The starting design is a 120-residue nanobody that lays its CDR3 loop along a thiol-disulfide isomerase-like thioredoxin from Novosphingobium.

Target: MPSFTSLKSLVLCSLAGASALLIAGCDRQSDKQAQPQASEGAQQAGPAQAPAKSDKLDRSHKGEAMPTVSLVDNTGESLDLSSFKGKPLLINLWATWCAPCIAEMPTLAKLIAREPELGVTVLPISQDTGQADKVVEILRRRELEQIQPWIDEQGDLGFQYGGNLPVTVLFDAQGKEVWRYTGGNDWTSPEALKLIAEAK

Starting nanobody: EVQLLESGGGEVQPGGSLRLSCAASGFTGDYYLESWYRQAPGKQREWVSEIRWDGEISYAESVKGRFTISRDNAKNTLYLQMSSLRAEDTAVYYCAKWVLKSDDIVKQHWGQGTLVTVKP

Predicted complex (target, then binder):
């Protein structure tokens, strides 16, 4: 049973909400991106471990070619990722058991409905090797049937992009990476739409 | 920091059996999936078997009926019982575990691998 309880415990740390009392003790200057993961005891000690990369957005791979992989759907049909060249492509790596992936997927479905307006193809790709029936079932159960059940059967994309889920990667029309984003997001927000527009 | 350590590999004759273990440490939260993968010389890494947090188990077709995955929760250890071993099962075997890293990120961790050699 995944961890709702555990997560709720962590959220209960919110109770230290004492700081949520935010009266004066909490500093309202929220320009401090510097404390995303507040470290409690997590001691990264050393100056060499500055958490400079706590940012979810990573542009350091800009210009890398999209990988050569074929996706498979629940009927056994194959689709080469390279067939999407000619137009910007947003891929999203997810899995049926990945709660943060599922939480953001309605926003990807809304983005899919706007593909013609935005000039981008949006392609969620499951990492559920050998489990096409579960992919189809969760999409049906969550009313996300506009999402095609494409699967990275060999796990090549997950390995390529660092082993985190969810991960979202934007490619330009020439199949070159623009950025990658780790973690959940609202893909319909103005900030996300600005990021997606960078592929033009 | 999650660390995974495989053991139990070795040489075996065709038709023989081995039991692999993967001990996890540094685990502090929930996990979603534990898996075995293998990589034969000159080949890509391939999935072998997995067990989900709810106990659901799956196998690659090439090992169905010969391999059994199981877990000992008290020891935080994943097992792969391999029987009826064949030359094509020769590979380095890796365990992997998907663990919640933060509210909105799940991370896969890998072990270092243990070698299984099935003699010709």
């Amino acid at each position: 049973m995944p961890s709702f309880t555990s997560l709720k415990s962590l959220v209960l740390c919110s109770l230290a909400g004492a700081s949520a009392l935010l009266i004066a003790g909490c500093d309202r200057q929220s320009d401090k991106q510097a404390q995303p993961q507040a470290s409690e005891g997590a001691q990264q000690a050393g100056p060499a471990q500055a958490p400079a990369k706590s940012d979810k957005l990573d542009r350091s791979h800009k210009g890398e070619a999209m990988p050569t992989v074929s996706l498979v759907d629940n009927t056994g049909e194959s689709l080469d990722l390279s067939s999407f060249k000619g137009k910007p492509l947003l891929i999203n790596l997810w899995a049926t058991w990945c709660a943060p992936c599922i939480a953001e997927m309605p926003t990807l479905a809304k983005l899919i409905a706007r593909e013609p307006e935005l000039g981008v193809t949006v392609l969620p790709i499951s990492q559920d090797t050998g489990q096409a029936d579960k992919v189809v079932e969760i999409l049906r159960r969550r009313e996300l049937e506009q999402i095609q059940p494409w699967i990275d059967e060999q796990g090549d994309l997950g390995f390529q992009y660092g082993g985190n889920l969810p991960v979202t990667v934007l490619f330009d029309a020439q199949g070159k990476e623009v950025w990658r984003y780790t973690g959940g997001n609202d893909w319909t927000s103005p900030e996300a739409l600005k990021l997606i527009a960078e592929a033009k | 920091e999650v660390q995974l350590l495989e053991s139990g590999g070795g040489e075996v004759q065709p038709g023989g059996s081995l039991r692999l273990s993967c001990a996890a440490s540094g685990f502090t939260g929930d996990y979603y999936l534990e898996s075995w993968y293998r990589q034969a010389p000159g080949k890509q890494r391939e999935w072998v078997s997995e067990i989900r947090w709810d106990g659901e188990i799956s196998y690659a077709e090439s090992v169905k009926g010969r391999f059994t995955i199981s877990r000992d929760n008290a020891k935080n250890t994943l097992y792969l019982q391999m029987s009826s071993l064949r030359a094509e099962d020769t590979a380095v075997y890796y365990c992997a575990k998907w663990v919640l890293k933060s509210d909105d990120i799940v991370k896969q961790h890998w072990g270092q691998g243990t070698l299984v050699t099935v003699k010709p």

All structures and effects on binding here are computed, and none has been tested experimentally. Numbering runs sequentially along each chain, without an antibody scheme.

In CDR3, V106 and Q108 form backbone hydrogen bonds with target L165 and G163. Binder Y32, L33, W98 and V106 gather around target W97, while the nanobody's framework W47 rests on target T129. Each trial is compared with the reference, the best design so far.

Trial 1 makes the replacement E56→R in CDR2, where the glutamate forms a salt bridge with target K134. The modelled interface deteriorates. Arginine puts a positive charge near that lysine, probably turning attraction into repulsion, and E56 stays.

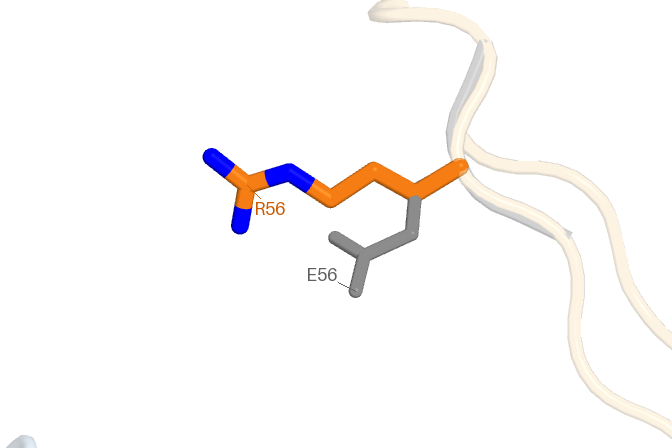
E56→R, with the old side chain gray and the new one orange; target residues, blue in close-ups, are too distant to appear here. Each close-up shows one of several predicted models, with close polar atoms joined by dashes; the text counts only contacts that most of the models share.

Trial 2 combines D30→E, R52→S, D54→S and K107→L. Neither aspartate has a steady contact, R52 lies near target K134, and K107 hydrogen-bonds to the backbone of target G162. The modelled interface deteriorates sharply, leaving no reliable pose. Leucine's side chain cannot donate a hydrogen bond, but any of the four replacements could be responsible.

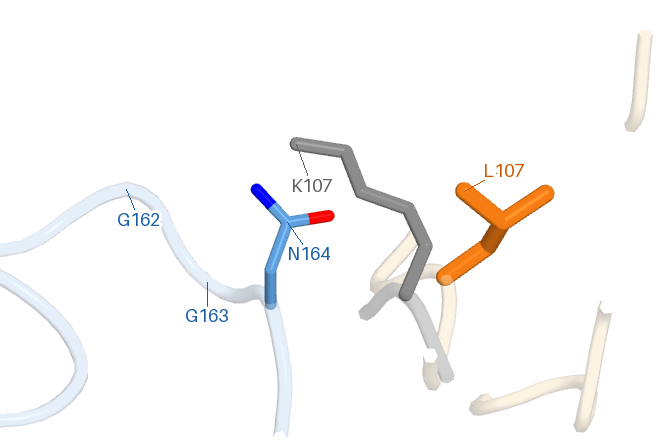
K107→L, laid onto the earlier pose beside target G162, G163 and N164.

Trial 3 tries D30→E, D54→G, L100→F and K107→R. Of the original residues, only K107 has a steady partner, target G162. The modelled interface is essentially unchanged, so the reference stands. Arginine preserves that bond and adds one to target N164 without evident net benefit, while the other three still lack lasting contacts.

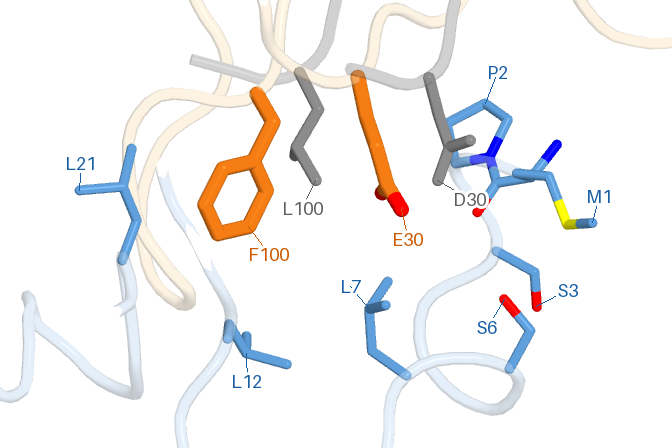
D30→E and L100→F, with target residues including M1, L7, L12 and L21.

Trial 4 introduces Q108→L, at the position whose backbone pairs with target G163. The modelled interface improves, and this becomes the reference. Leucine keeps the backbone bond and lies against the glycine, whose lack of a side chain may suit a nonpolar neighbour. Glutamine makes similar contact in some variants, however, so this explanation is tentative.

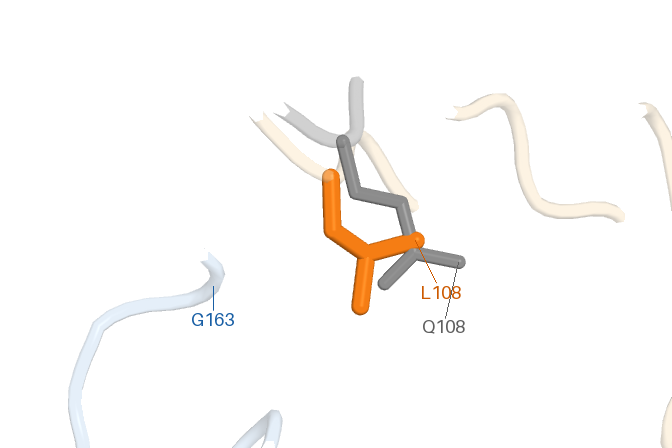
Q108→L beside target G163.

Trial 5 makes L100→W at a CDR3 position with no steady target contact. Here the modelled interface deteriorates. Tryptophan does reach target P100, but its bulk may be awkward for the loop to accommodate. An added contact need not be a gain.

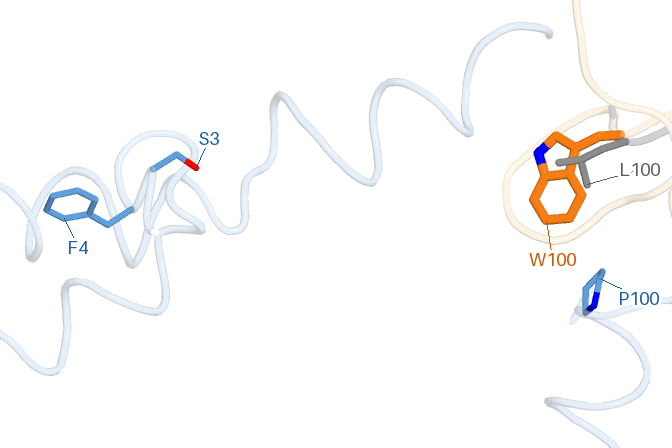
Binder L100→W, with target S3, F4 and P100.

Trial 6 tests L33→W in CDR1, where leucine sits against target W97. A large deterioration of the modelled interface follows, and the nanobody cannot be placed with confidence. The space beside the target's ring is probably too tight for another tryptophan.

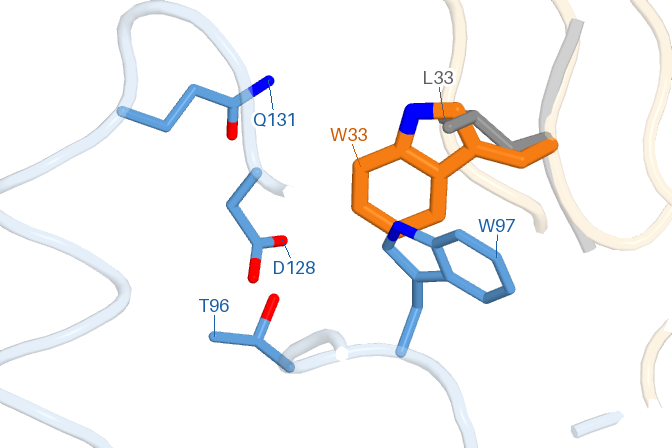
L33→W, laid onto the earlier pose with target T96, W97, D128 and Q131.

Trial 7 applies S58→Y to a CDR2 serine that only grazes target Q131. The modelled interface holds level, and serine stays. Tyrosine leans on Q131, and in the shifted pose binder R52 engages target W97, D128 and Q131. The contacts alone do not explain why nothing is gained.

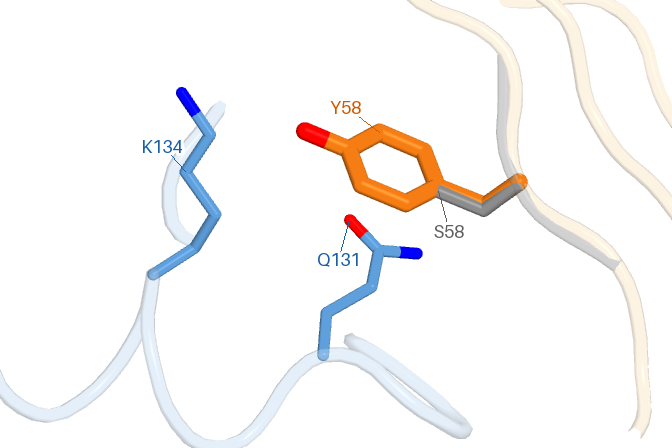
S58→Y, with target Q131 and K134.

Trial 8 brings together Y31→K, R52→Y, L100→P and L108→Q. In the reference, Y31 and L100 have no steady partners, R52 brushes target T96, W97 and K134, and L108 lies on target G163. The modelled interface deteriorates. Binder Y52 and W53 now meet target W97 while binder Y32 loses it, and Q108 retains the G163 contacts. The rearrangement around W97 may be the cost.

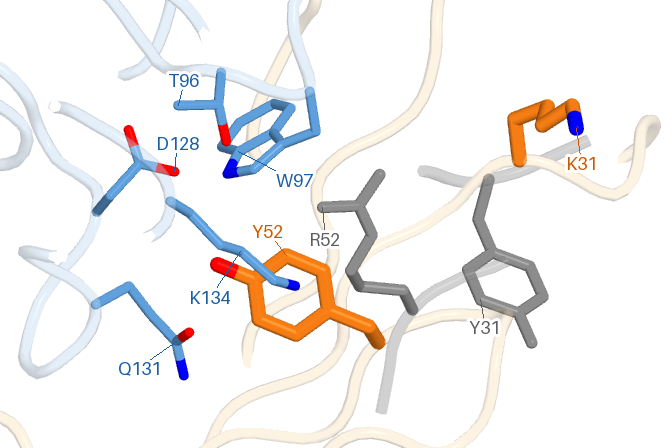
R52→Y and Y31→K, with target T96, W97, D128, Q131 and K134.

Trial 9 starts from the same residues and contacts, making Y31→F, R52→Y, L100→P and L108→Q. The modelled interface improves, and all four are carried forward, including the return to Q108. Binder Y52 again meets target W97, this time with Y32 staying in contact. Only position 31 separates this variant from the previous one, so phenylalanine outperforms lysine here despite having no steady target contact. It may help shape CDR1, though the gain over the reference belongs to the whole set.

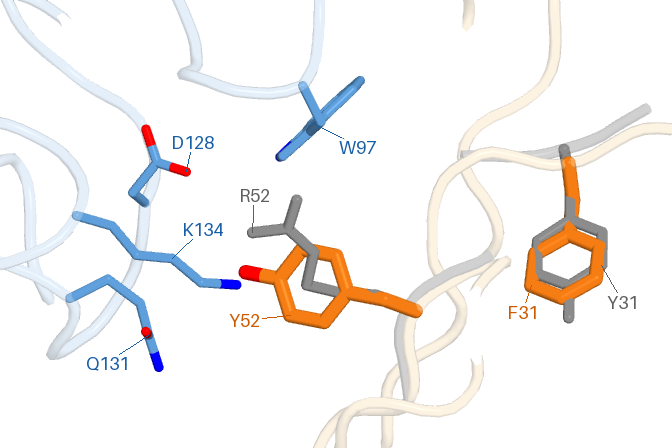
R52→Y and Y31→F, with target W97, D128, Q131 and K134.

Trial 10 makes Y32→L, changing a CDR1 residue that rests on target W97. With it the modelled interface improves, giving a new reference. Leucine still touches W97, and as the pose shifts, binder V106 moves off that ring onto target C98 and P100. The smaller side chain may let CDR3 settle more snugly.

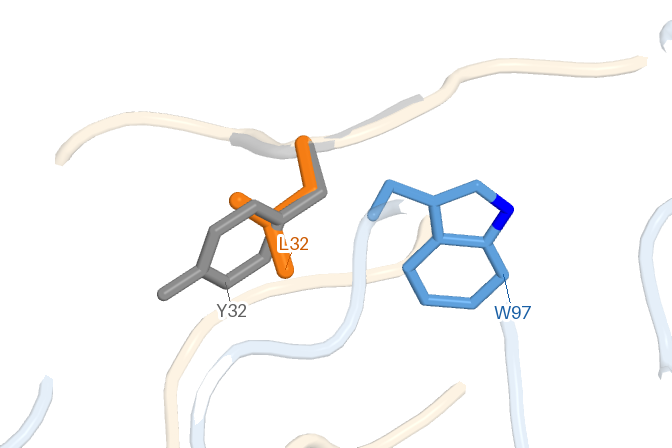
Y32→L beside target W97.

Trial 11 combines L32→I, Y52→S, I105→S and K107→L. Beforehand, L32 touches target W97, Y52 touches target W97 and Q131, I105 covers target N164, T182 and G183, and K107 bonds to target G162. The modelled interface deteriorates badly. I32 still reaches W97, but S52 loses contact, and S105 and L107 only skim the surface. In the altered pose, binder W47 and E50 also lose hydrogen bonds to target T129. These losses probably compound one another.

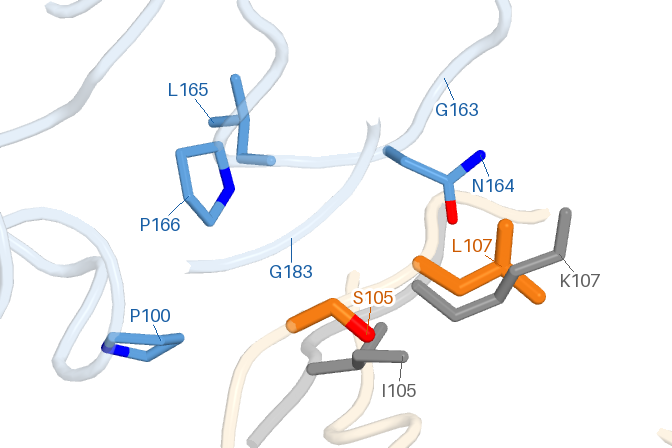
I105→S and K107→L, with target P100, G163, N164, L165, P166 and G183.

Trial 12 reverses an earlier replacement with Y52→R, removing the ring that lies against target W97 and Q131. The modelled interface fares about the same, and tyrosine stays. The pose adjusts, and arginine hydrogen-bonds to target T96 and Q131, perhaps offsetting its closeness to the target's positive K134. In this background, position 52 accepts either chemistry.

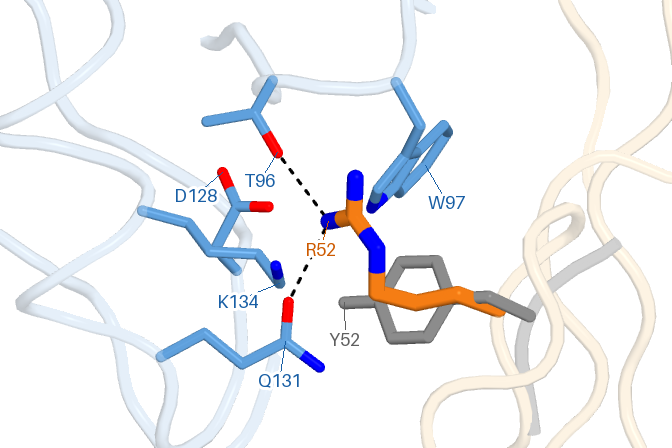
Y52→R, with target T96, W97, D128, Q131 and K134.

Trial 13 makes L32→K, P100→R, I105→T and K107→E. Binder P100 has no steady partner, while L32 meets target W97, I105 the patch around target G183, and K107 target G162. The modelled interface deteriorates steeply. K32 still touches W97 and R100 reaches target Q35, but T105 and E107 make only glancing contact. The pose moves, and binder D104 loses its hold on target K56, G183 and G184. A loosened CDR3 is a plausible cause, though no replacement is isolated.

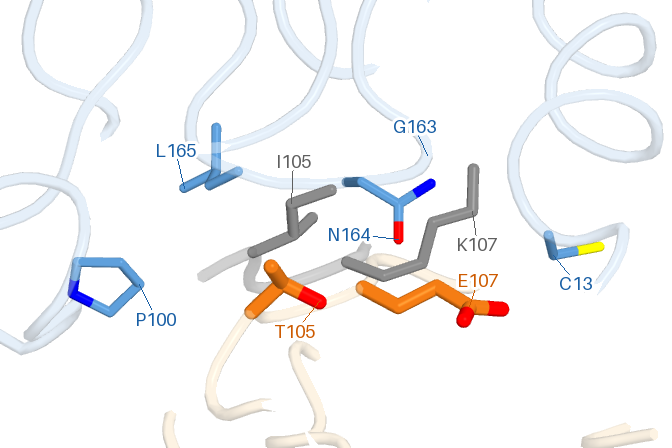
I105→T and K107→E, with target C13, P100, G163, N164 and L165.

Trial 14 lengthens a side chain by one carbon with D104→E. The aspartate forms a salt bridge with target K56, lies against target G183 and hydrogen-bonds to the backbone of target G184. The result is a deterioration of the modelled interface. In a shifted pose, glutamate keeps the salt bridge but leaves G183 and bonds to G184 through its own backbone. Length seems to matter even when charge is preserved.

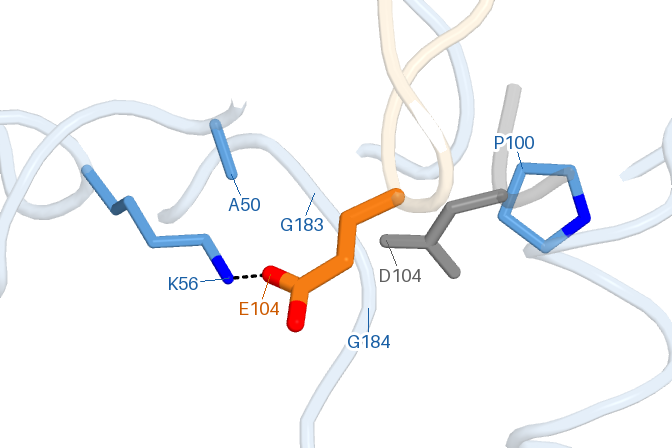
D104→E, with target A50, K56, P100, G183 and G184.

Trial 15 tests Q108→Y, where glutamine both touches target G163 and pairs with its backbone. The modelled interface deteriorates greatly. Tyrosine keeps both interactions, so local contacts do not explain the result. The pose shifts and binder W47 loses its backbone hydrogen bond to target Q154, suggesting that fitting the ring disturbs the interface elsewhere.

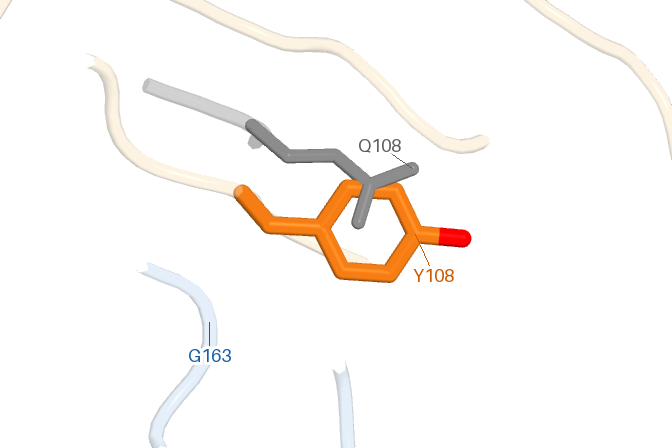
Q108→Y beside target G163.

The best design is the reference from trial 10, which differs from the start by Y31→F, Y32→L, R52→Y and L100→P. Its modelled interface is greatly improved over the starting one and is predicted with confidence.

Final nanobody: EVQLLESGGGEVQPGGSLRLSCAASGFTGDFLLESWYRQAPGKQREWVSEIYWDGEISYAESVKGRFTISRDNAKNTLYLQMSSLRAEDTAVYYCAKWVPKSDDIVKQHWGQGTLVTVKP

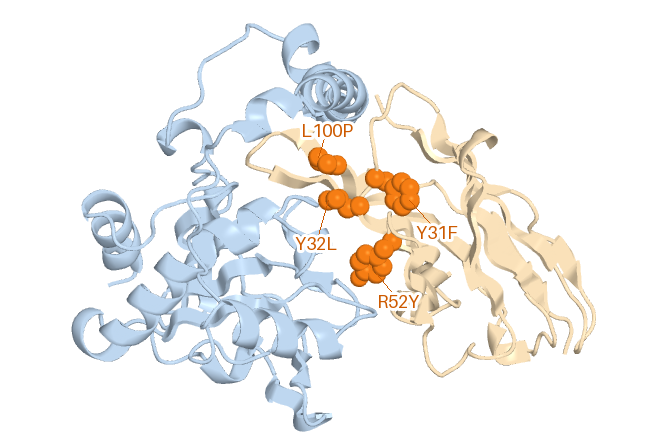
The final complex, with the target pale blue, the binder pale orange and side chains that differ from the start as orange spheres.

The predictions favor a binder whose CDR3 fits closely along target G162 to L165 and T182 to G184. That means a short acid at binder position 104 facing target K56, hydrophobic W98, I105 and V106, and a hydrogen-bond donor, lysine or arginine, at 107. Binder position 108 pairs through its backbone and accommodates glutamine or leucine.

Around target W97, the models favor leucines at binder positions 32 and 33, with tyrosine or arginine at 52 and phenylalanine over lysine at 31. Binder E56 complements target K134. The nanobody extends its footprint with W47 and E50 at target T129, R45 at target D156, and W110 at target F159.

The predictions argue against a positive charge at binder position 56, a longer acid at 104, tryptophan at 33 or 100, and tyrosine at 108. They also disfavor sets of replacements that give up both the packing at 105 and the hydrogen bond at 107.